Nanobody edits against a bacterial tail terminator

The nanobody covered a patch of the bacterial tail terminator formed by several strands and their adjoining loops. The strands presented aromatic and aliphatic side chains mixed with polar ones, and the loops carried, among other residues, an arginine and two glutamates.

Target sequence: MLLNDIAAYLQANGVGTVGTDIFLGQLPATPDNVAALFEYAGEPPDLHSNVEYPGLQVLVRNKNYAAGRQKIEQIRNVLHGLTETIVNGRRYLLIRARQSPEALPRDENGRAIFVCNFRVIKEVD

Starting nanobody: QLQLVESGGGLVQAGGSMRLSCAASRNIYYYIVGWHRQAPGKQRELVAKIEGERTDYADSVKGRFTISRDNTKNTVYLQMNSLKVEDTAVYYCAAGIRGLETEYWGQGTQVTVSS

Modelled complex:
């Protein structure tokens, strides 16, 4: 499954720890400094292939702007350009950032928020 | 903060067409953007939304309304064809990001469909 595979990969590459500061499908109120992974609408699958084109969105929140910027850039660098790689037992043909990471308005507690979306081509589960 | 301004509303005869615009004060590529409407005495309802390349529509407007986005203009459109009197409402543009609670809303634009 997409989010589990990506979370495991980020943890294996030193981004953080799943369940501690990397979360799937949610952005919890605490801790302050987190990454959260979301599925979003991807591209239609091909009728006669074993691949799918899901959308991956990564949010980073951090009370320090520079640290948050470094974290979303780290995540982008770990994921962008991944090709023909086995991730958590599934083959990923391509992961590509759709745009450079962008800062969003701060949340109501003044924490910095960053976003990066990725195009993903992977084997079906 | 994100500001949204709707335009393009007005009076149109049934069977006619109209295009609404939602201009954003900054890039909204990462946002889920929706058009909502509220008729007098009724609850506000989602009409159409766009997230990435995916679009979704309320059953009452499928085949007649089309949501689209021009990221170079930070603008989301609602093309409304084959308008009916029951489409009369104030139309609102709303934007949010999955996982964040904050939603941004425009002031609304009136659409009136006369028979």
């Amino acid at each position: 499954m997409l989010l589990n595979d990506i979370a495991a990969y980020l943890q294996a590459n030193g981004v953080g720890t799943v369940g501690t500061d990397i979360f799937l499908g949610q952005l919890p109120a605490t801790p302050d400094n987190v990454a959260a992974l979301f599925e979003y609408a991807g591209e239609p699958p091909d009728l006669h292939s074993n691949v799918e084109y899901p959308g991956l969105q990564v949010l980073v929140r951090n009370k320090n702007y520079a640290a948050g910027r470094q974290k979303i850039e780290q995540i982008r660098n770990v994921l962008h350009g991944l090709t023909e790689t086995i991730v958590n037992g599934r083959r990923y043909l391509l992961i590509r950032a759709r745009q450079s990471p962008e800062a969003l308005p701060r949340d109501e507690n003044g924490r910095a928020i960053f976003v990066c979306n990725f195009r993903v081509i992977k084997e079906v589960d | 903060q994100l500001q949204l301004v709707e335009s393009g509303g007005g009076l149109v005869q049934a069977g006619g067409s109209m295009r609404l615009s939602c201009a954003a004060s900054r890039n909204i590529y990462y946002y889920i953007v929706g058009w909502h409407r509220q008729a007098p005495g009724k609850q506000r309802e989602l009409v159409a939304k766009i997230e990435g390349e995916r679009t979704d529509y309320a059953d009452s407007v499928k085949g007649r309304f089309t949501i689209s986005r021009d990221n170079t203009k930070n603008t989301v459109y609602l093309q409304m064809n084959s308008l009916k009197v029951e489409d009369t409402a104030v139309y609102y543009c709303a934007a949010g990001i999955r996982g964040l609670e904050t939603e941004y809303w425009g002031q609304g634009t009136q659409v009136t469909v006369s028979s």

All structures and outcomes here came from computational prediction and assessment of the interface, and none was measured. Residues are numbered sequentially along each chain, with no antibody numbering scheme. Target residues are always identified as such, and all others are the binder's.

With Y29D in CDR1, the binder was predicted to rank far above the starting design. The tyrosine had hydrogen-bonded to target R98 and rested against target R98 and Q99. Aspartate made a salt bridge with that arginine, suggesting that an opposite charge suited it better than a neutral ring. Nearby, N27 gained a hydrogen bond to target Q99, and the Y30 backbone gained one to target Q57. This mutant became the running best.

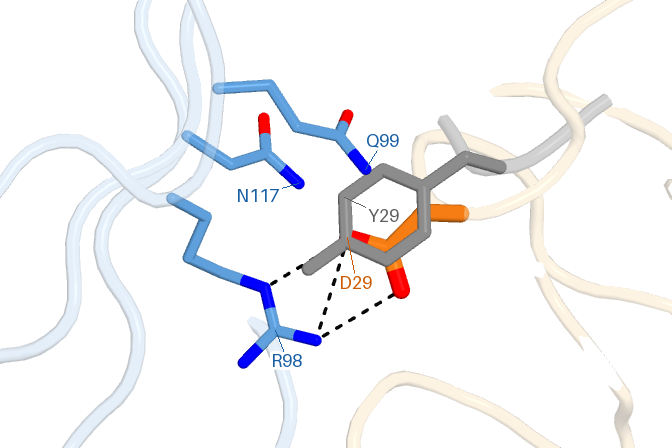
Y29D, with the old side chain in gray, the new one in orange, and target R98, Q99 and N117 in blue. The close-ups each come from a single predicted structure, whose polar contacts are dashed; a bond that most other predictions lack is treated as absent in the text.

Y30N+E53D+R98M, spanning all three CDRs, hurt predicted binding. N30 stayed against target V115 and N117 but gave up the tyrosine's contact with target E102. D53 paired with target R98 and R119 while leaving target G42 and E43. M98 lay against target F38 and Y40, without the arginine's hydrogen bond to the target E39 backbone. No single edit could be blamed, and the mutant was set aside.

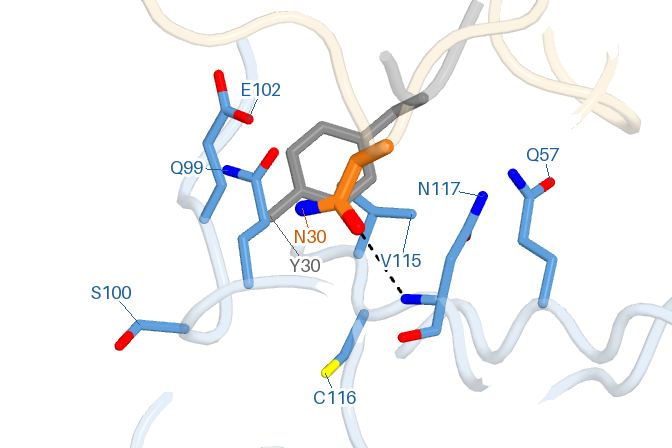
Y30N among target Q99, E102, V115 and N117.

R26T+G52R+Y104P, placed in the running best, seemed strongly unfavorable to modelled binding, and no reliable binding pose emerged. R26 in CDR1 had hydrogen-bonded to the backbone of target A103, while G52 in CDR2 and Y104 in CDR3 had only grazed the target. Crowding by arginine or a backbone constraint from proline were possible causes, but neither was tested alone.

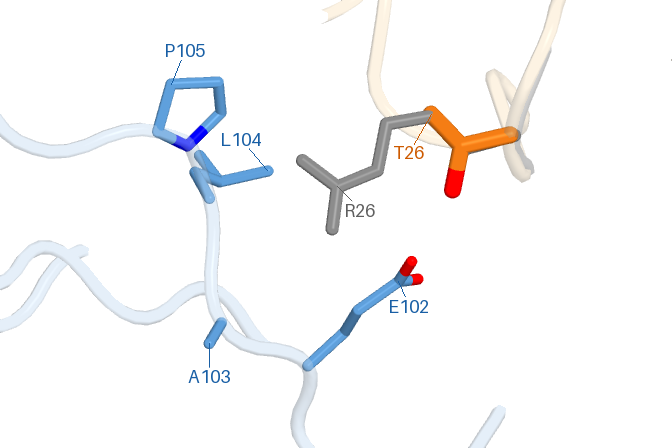
R26T laid onto the earlier design's pose, beside target E102, A103, L104 and P105.

The D29Y+E53D+I97M mutant was expected to bind less tightly than the running best. Restoring tyrosine exchanged the salt bridge to target R98 for a faint contact with target Q99, although D53 still paired with that arginine. In CDR3, I97 had touched target L59 and L104, whereas methionine held only the latter. The result fitted a preference for aspartate at 29, though the other edits may have contributed.

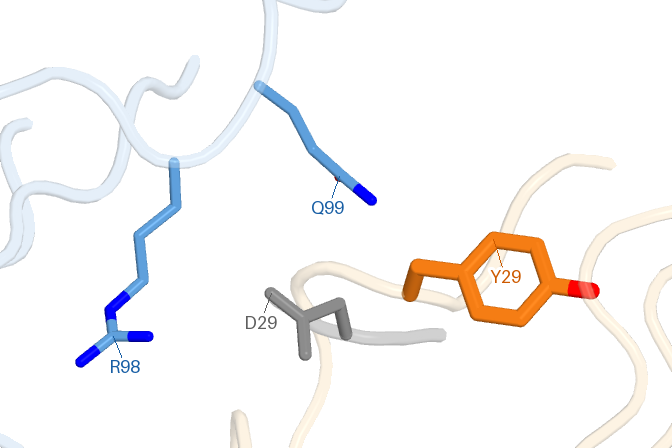
D29Y next to target R98 and Q99.

Predicted affinity improved after Y30N+E51I+R98M. N30 replaced the ring's packing against target E102 with a hydrogen bond, and also bonded to target N117. In CDR2, I51 kept the glutamate's contact with target Y40, though not with target A41. M98 extended beyond target F38 to target Y40 and Q57, bonding to the glutamine through its backbone. All three edits were carried forward. Y30N+R98M had fared worse alongside E53D, so the difference lay in gaining I51, keeping E53, or both. A nonpolar neighbor plausibly suited the target's tyrosine ring better than a carboxylate.

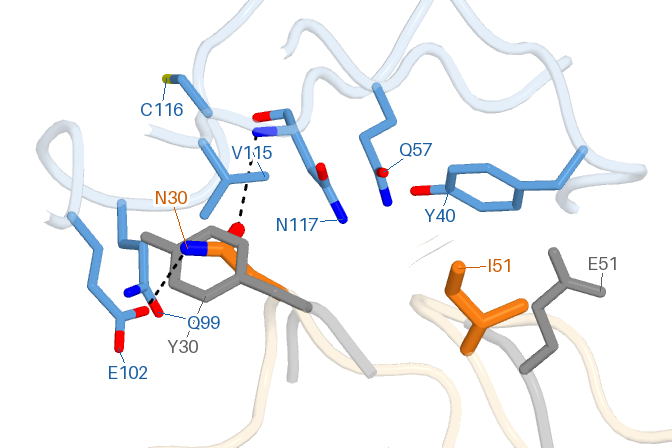
Y30N and E51I with target Y40, E102, V115 and N117.

With L100W installed in CDR3, the nanobody was predicted to be a far inferior binder. Leucine had nestled against target L59 and I113. Tryptophan kept target I113 but left target L59 for target L104 and P105, and N30 lost its hydrogen bond to target E102. The indole was probably too large for the leucine's place.

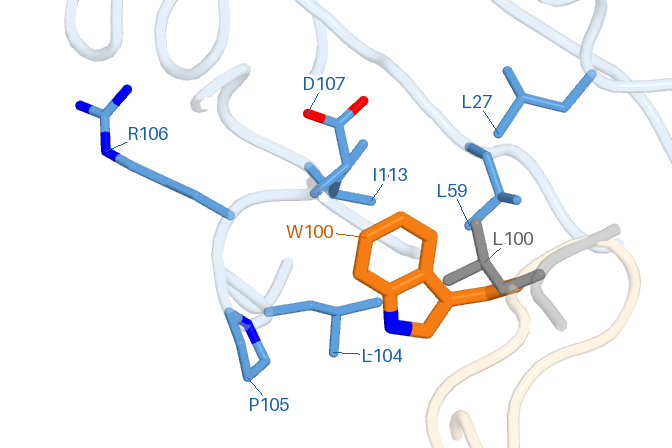
L100W near target L59, L104, P105 and I113.

With N30F+I97L+M98R, the binder ranked below the running best in the prediction. F30 covered a broad area but lacked asparagine's hydrogen bonds to target E102 and N117. L97 only brushed target L59 and L104, where isoleucine had packed. Arginine at 98 regained the bond to the target E39 backbone but gave up target Y40 and Q57. Any of these losses could have mattered.

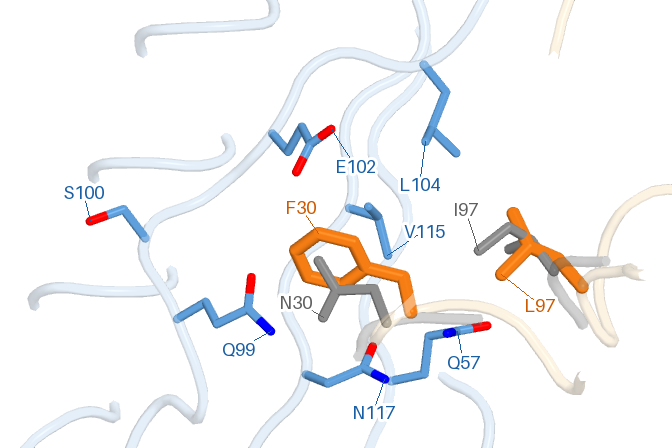
N30F and I97L with target Q57, E102, L104, V115 and N117.

When binding was computed for I51M, the edit hurt it. Both side chains rested on target Y40, but in the mutant M98 no longer packed against target Q57. A longer, more flexible side chain may have disturbed that neighboring fit, although the contacts at 51 did not themselves explain the decline.

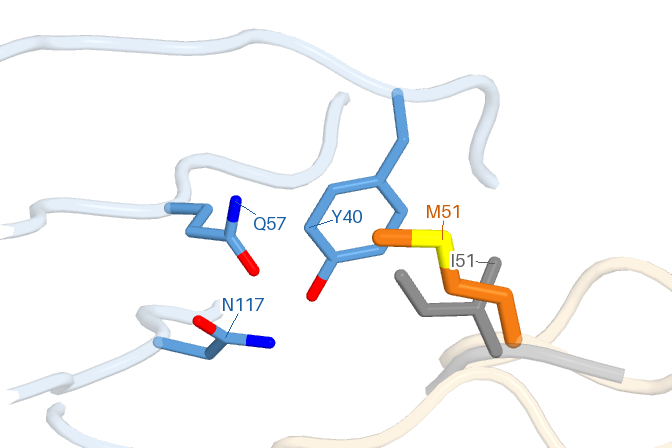
I51M beside target Y40, Q57 and N117.

G52D+I97L+G99V appeared highly unfavorable to predicted binding, and the nanobody could not be placed on the target with confidence. I97 had been seated against target L59, L104 and V115, while both glycines had made only glancing contacts. Glycine permits close approach and unusual backbone angles, so replacing two could have distorted the loops, but the effects were not separated.

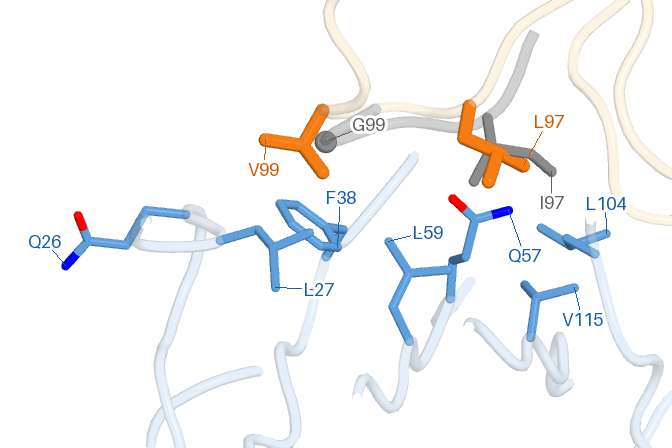
I97L and G99V among target L27, F38, L59, L104 and V115.

The Y31A mutant was expected to bind far less tightly than the running best, and it gave no dependable pose. Y31 had merely skimmed target E102 and L104, so its contacts did not account for so large an effect. The ring may instead have supported the shape of CDR1 or an adjacent loop.

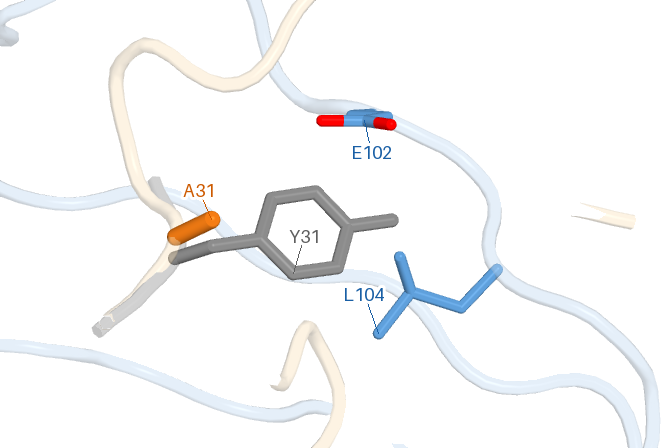
Y31A laid onto the earlier design's pose, near target E102 and L104.

Predicted affinity fell sharply after R26H+D29K+Y31V, again without a trustworthy pose. R26 had formed a salt bridge with target E102, and D29 one with target R98. Histidine is mostly neutral, and lysine would bring a positive charge toward the target's arginine. Both changes looked unfavorable, but removal of the Y31 ring might have sufficed.

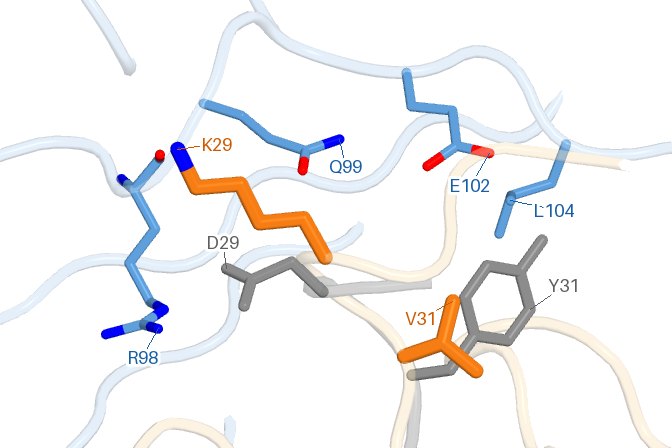
D29K and Y31V laid onto the earlier design's pose, with target R98, Q99, E102 and L104.

With G99L in CDR3, the nanobody was modelled as an inferior binder. Glycine had scarcely touched target L27 and F38, whereas leucine pressed against target F38 and L59. However, M98 lost its packing against target Q57, L100 left target I113, and N30 lost its bond to target E102. The added bulk seemed to gain contacts at its neighbors' expense.

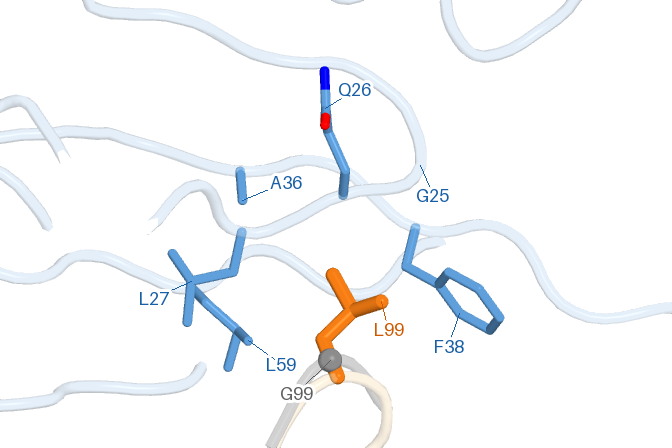
G99L facing target L27, F38 and L59.

With D29T, the binder was predicted to rank far below the running best. Threonine touched and hydrogen-bonded to target Q99, but the salt bridge to target R98 was gone. As with tyrosine, a neutral hydrogen-bonding group apparently could not replace the charge.

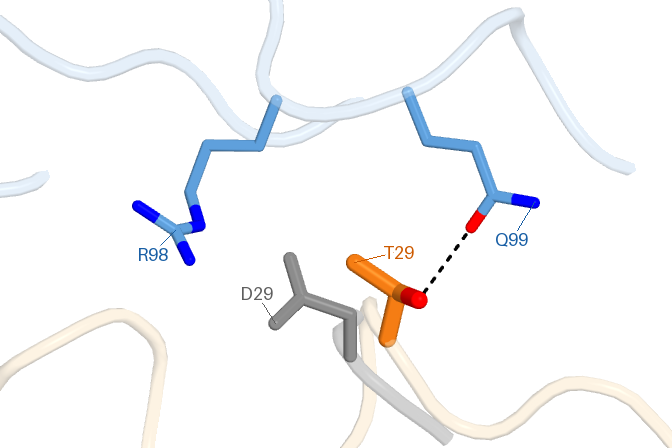
D29T beside target R98 and Q99.

Evaluated alone, G52E hurt computed binding. Where glycine had lightly touched target Y40 and R98, glutamate packed against both, formed a salt bridge with the arginine and hydrogen-bonded to target N117. Meanwhile D29 lost its own bridge to target R98, and the M98 backbone lost its bond to target Q57. The new acid may have competed with D29 for the same partner.

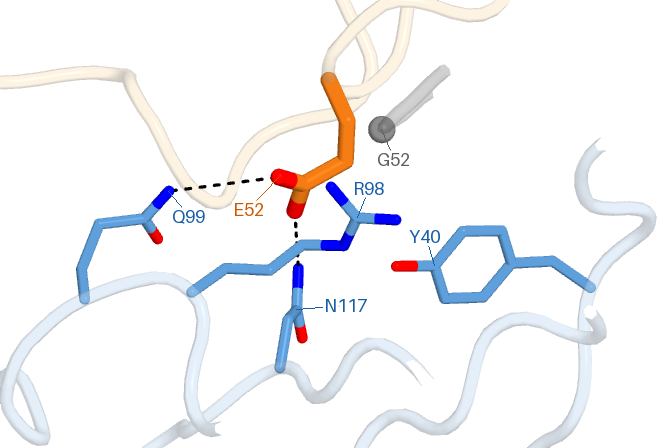
G52E with target Y40, R98, Q99 and N117.

G96Y, placed in CDR3 of the running best, seemed favorable to predicted binding and was carried forward. Neither glycine nor tyrosine made steady contact with the target, so the contacts left the gain unexplained. Tyrosine may have steadied the loop that presented I97, M98 and L100.

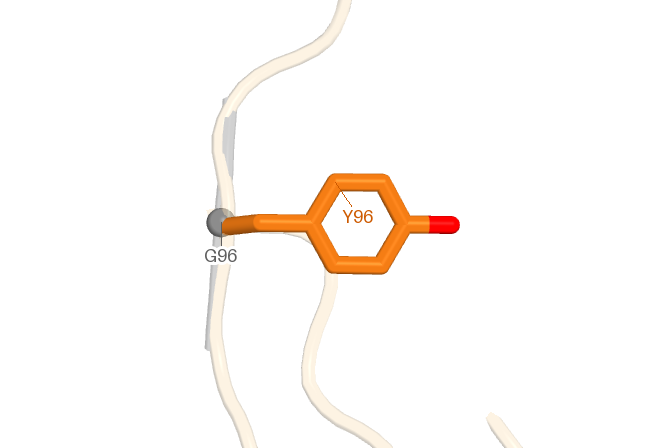
G96Y, with no target residue close enough to be drawn.

The N30D mutant was expected to bind far less tightly than the running best, which now included Y96. Asparagine had hydrogen-bonded to target E102, whereas aspartate's side chain bonded to target Q99 and N117. Aspartate is similar in size but lacks the donor amide, and its charge was probably repelled by the target's glutamate. M98 and L100 also lost their packing against target Q57 and I113, respectively.

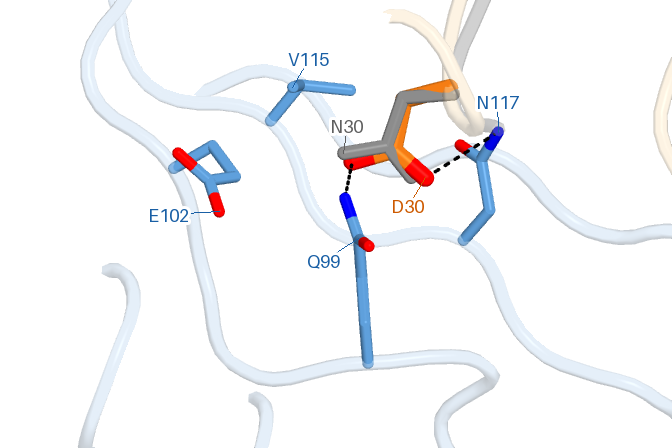
N30D among target Q99, E102, V115 and N117.

Computed affinity was greatly reduced after R54L in CDR2. Arginine had lain along target A41 and G42, while leucine touched target Y40, G42 and E43. E53 lost contact with target E43, and the D29 salt bridge to target R98 disappeared. Leucine may have shifted how the binder sat, or removed a useful positive charge from an acidic neighborhood.

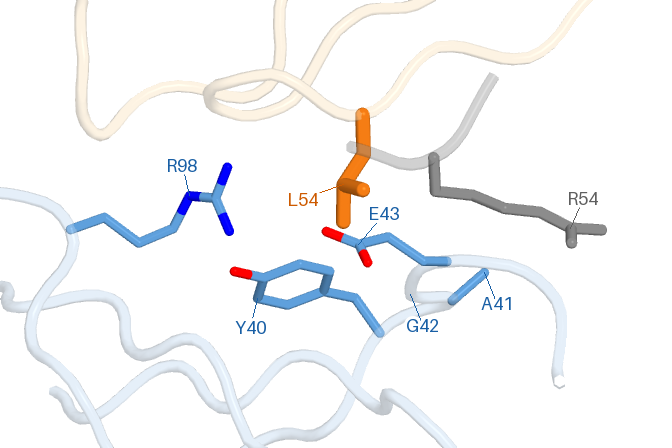
R54L near target Y40, A41, G42, E43 and R98.

The best design overall was Y29D+Y30N+E51I+G96Y+R98M. It was predicted to bind far better than the starting nanobody, and its interface was modelled with confidence.

Final sequence: QLQLVESGGGLVQAGGSMRLSCAASRNIDNYIVGWHRQAPGKQRELVAKIIGERTDYADSVKGRFTISRDNTKNTVYLQMNSLKVEDTAVYYCAAYIMGLETEYWGQGTQVTVSS

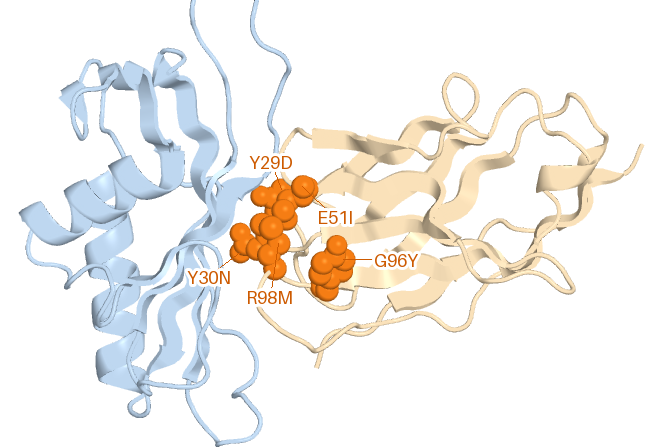
The final complex, with the target in pale blue, the binder in pale orange, and side chains that differ from the start as orange spheres.

Against this target, the predictions favored a polar CDR1 matched to the local charges: aspartate at 29 for target R98, a neutral amide at 30 for target E102 and N117, and the retained R26 beside target E102. In CDR2 they favored isoleucine at 51 against target Y40 and arginine at 54 along target A41 and G42, with E53 also bridging to target R98. Medium-sized nonpolar side chains carried the CDR3 interface, with I97 on target L59 and L104, M98 on target F38, Y40 and Q57, and L100 on target L59 and I113. Positions 26, 53, 97 and 98 were edited only in combinations, so their preferences were less certain.

The predictions also favored tyrosines at 31 and 96, despite little or no target contact. They argued against removing the charge at 29 or 54, placing an acid at 30, enlarging L100 to tryptophan, or replacing the glycines at 52 and 99, where added contacts came at the cost of existing ones.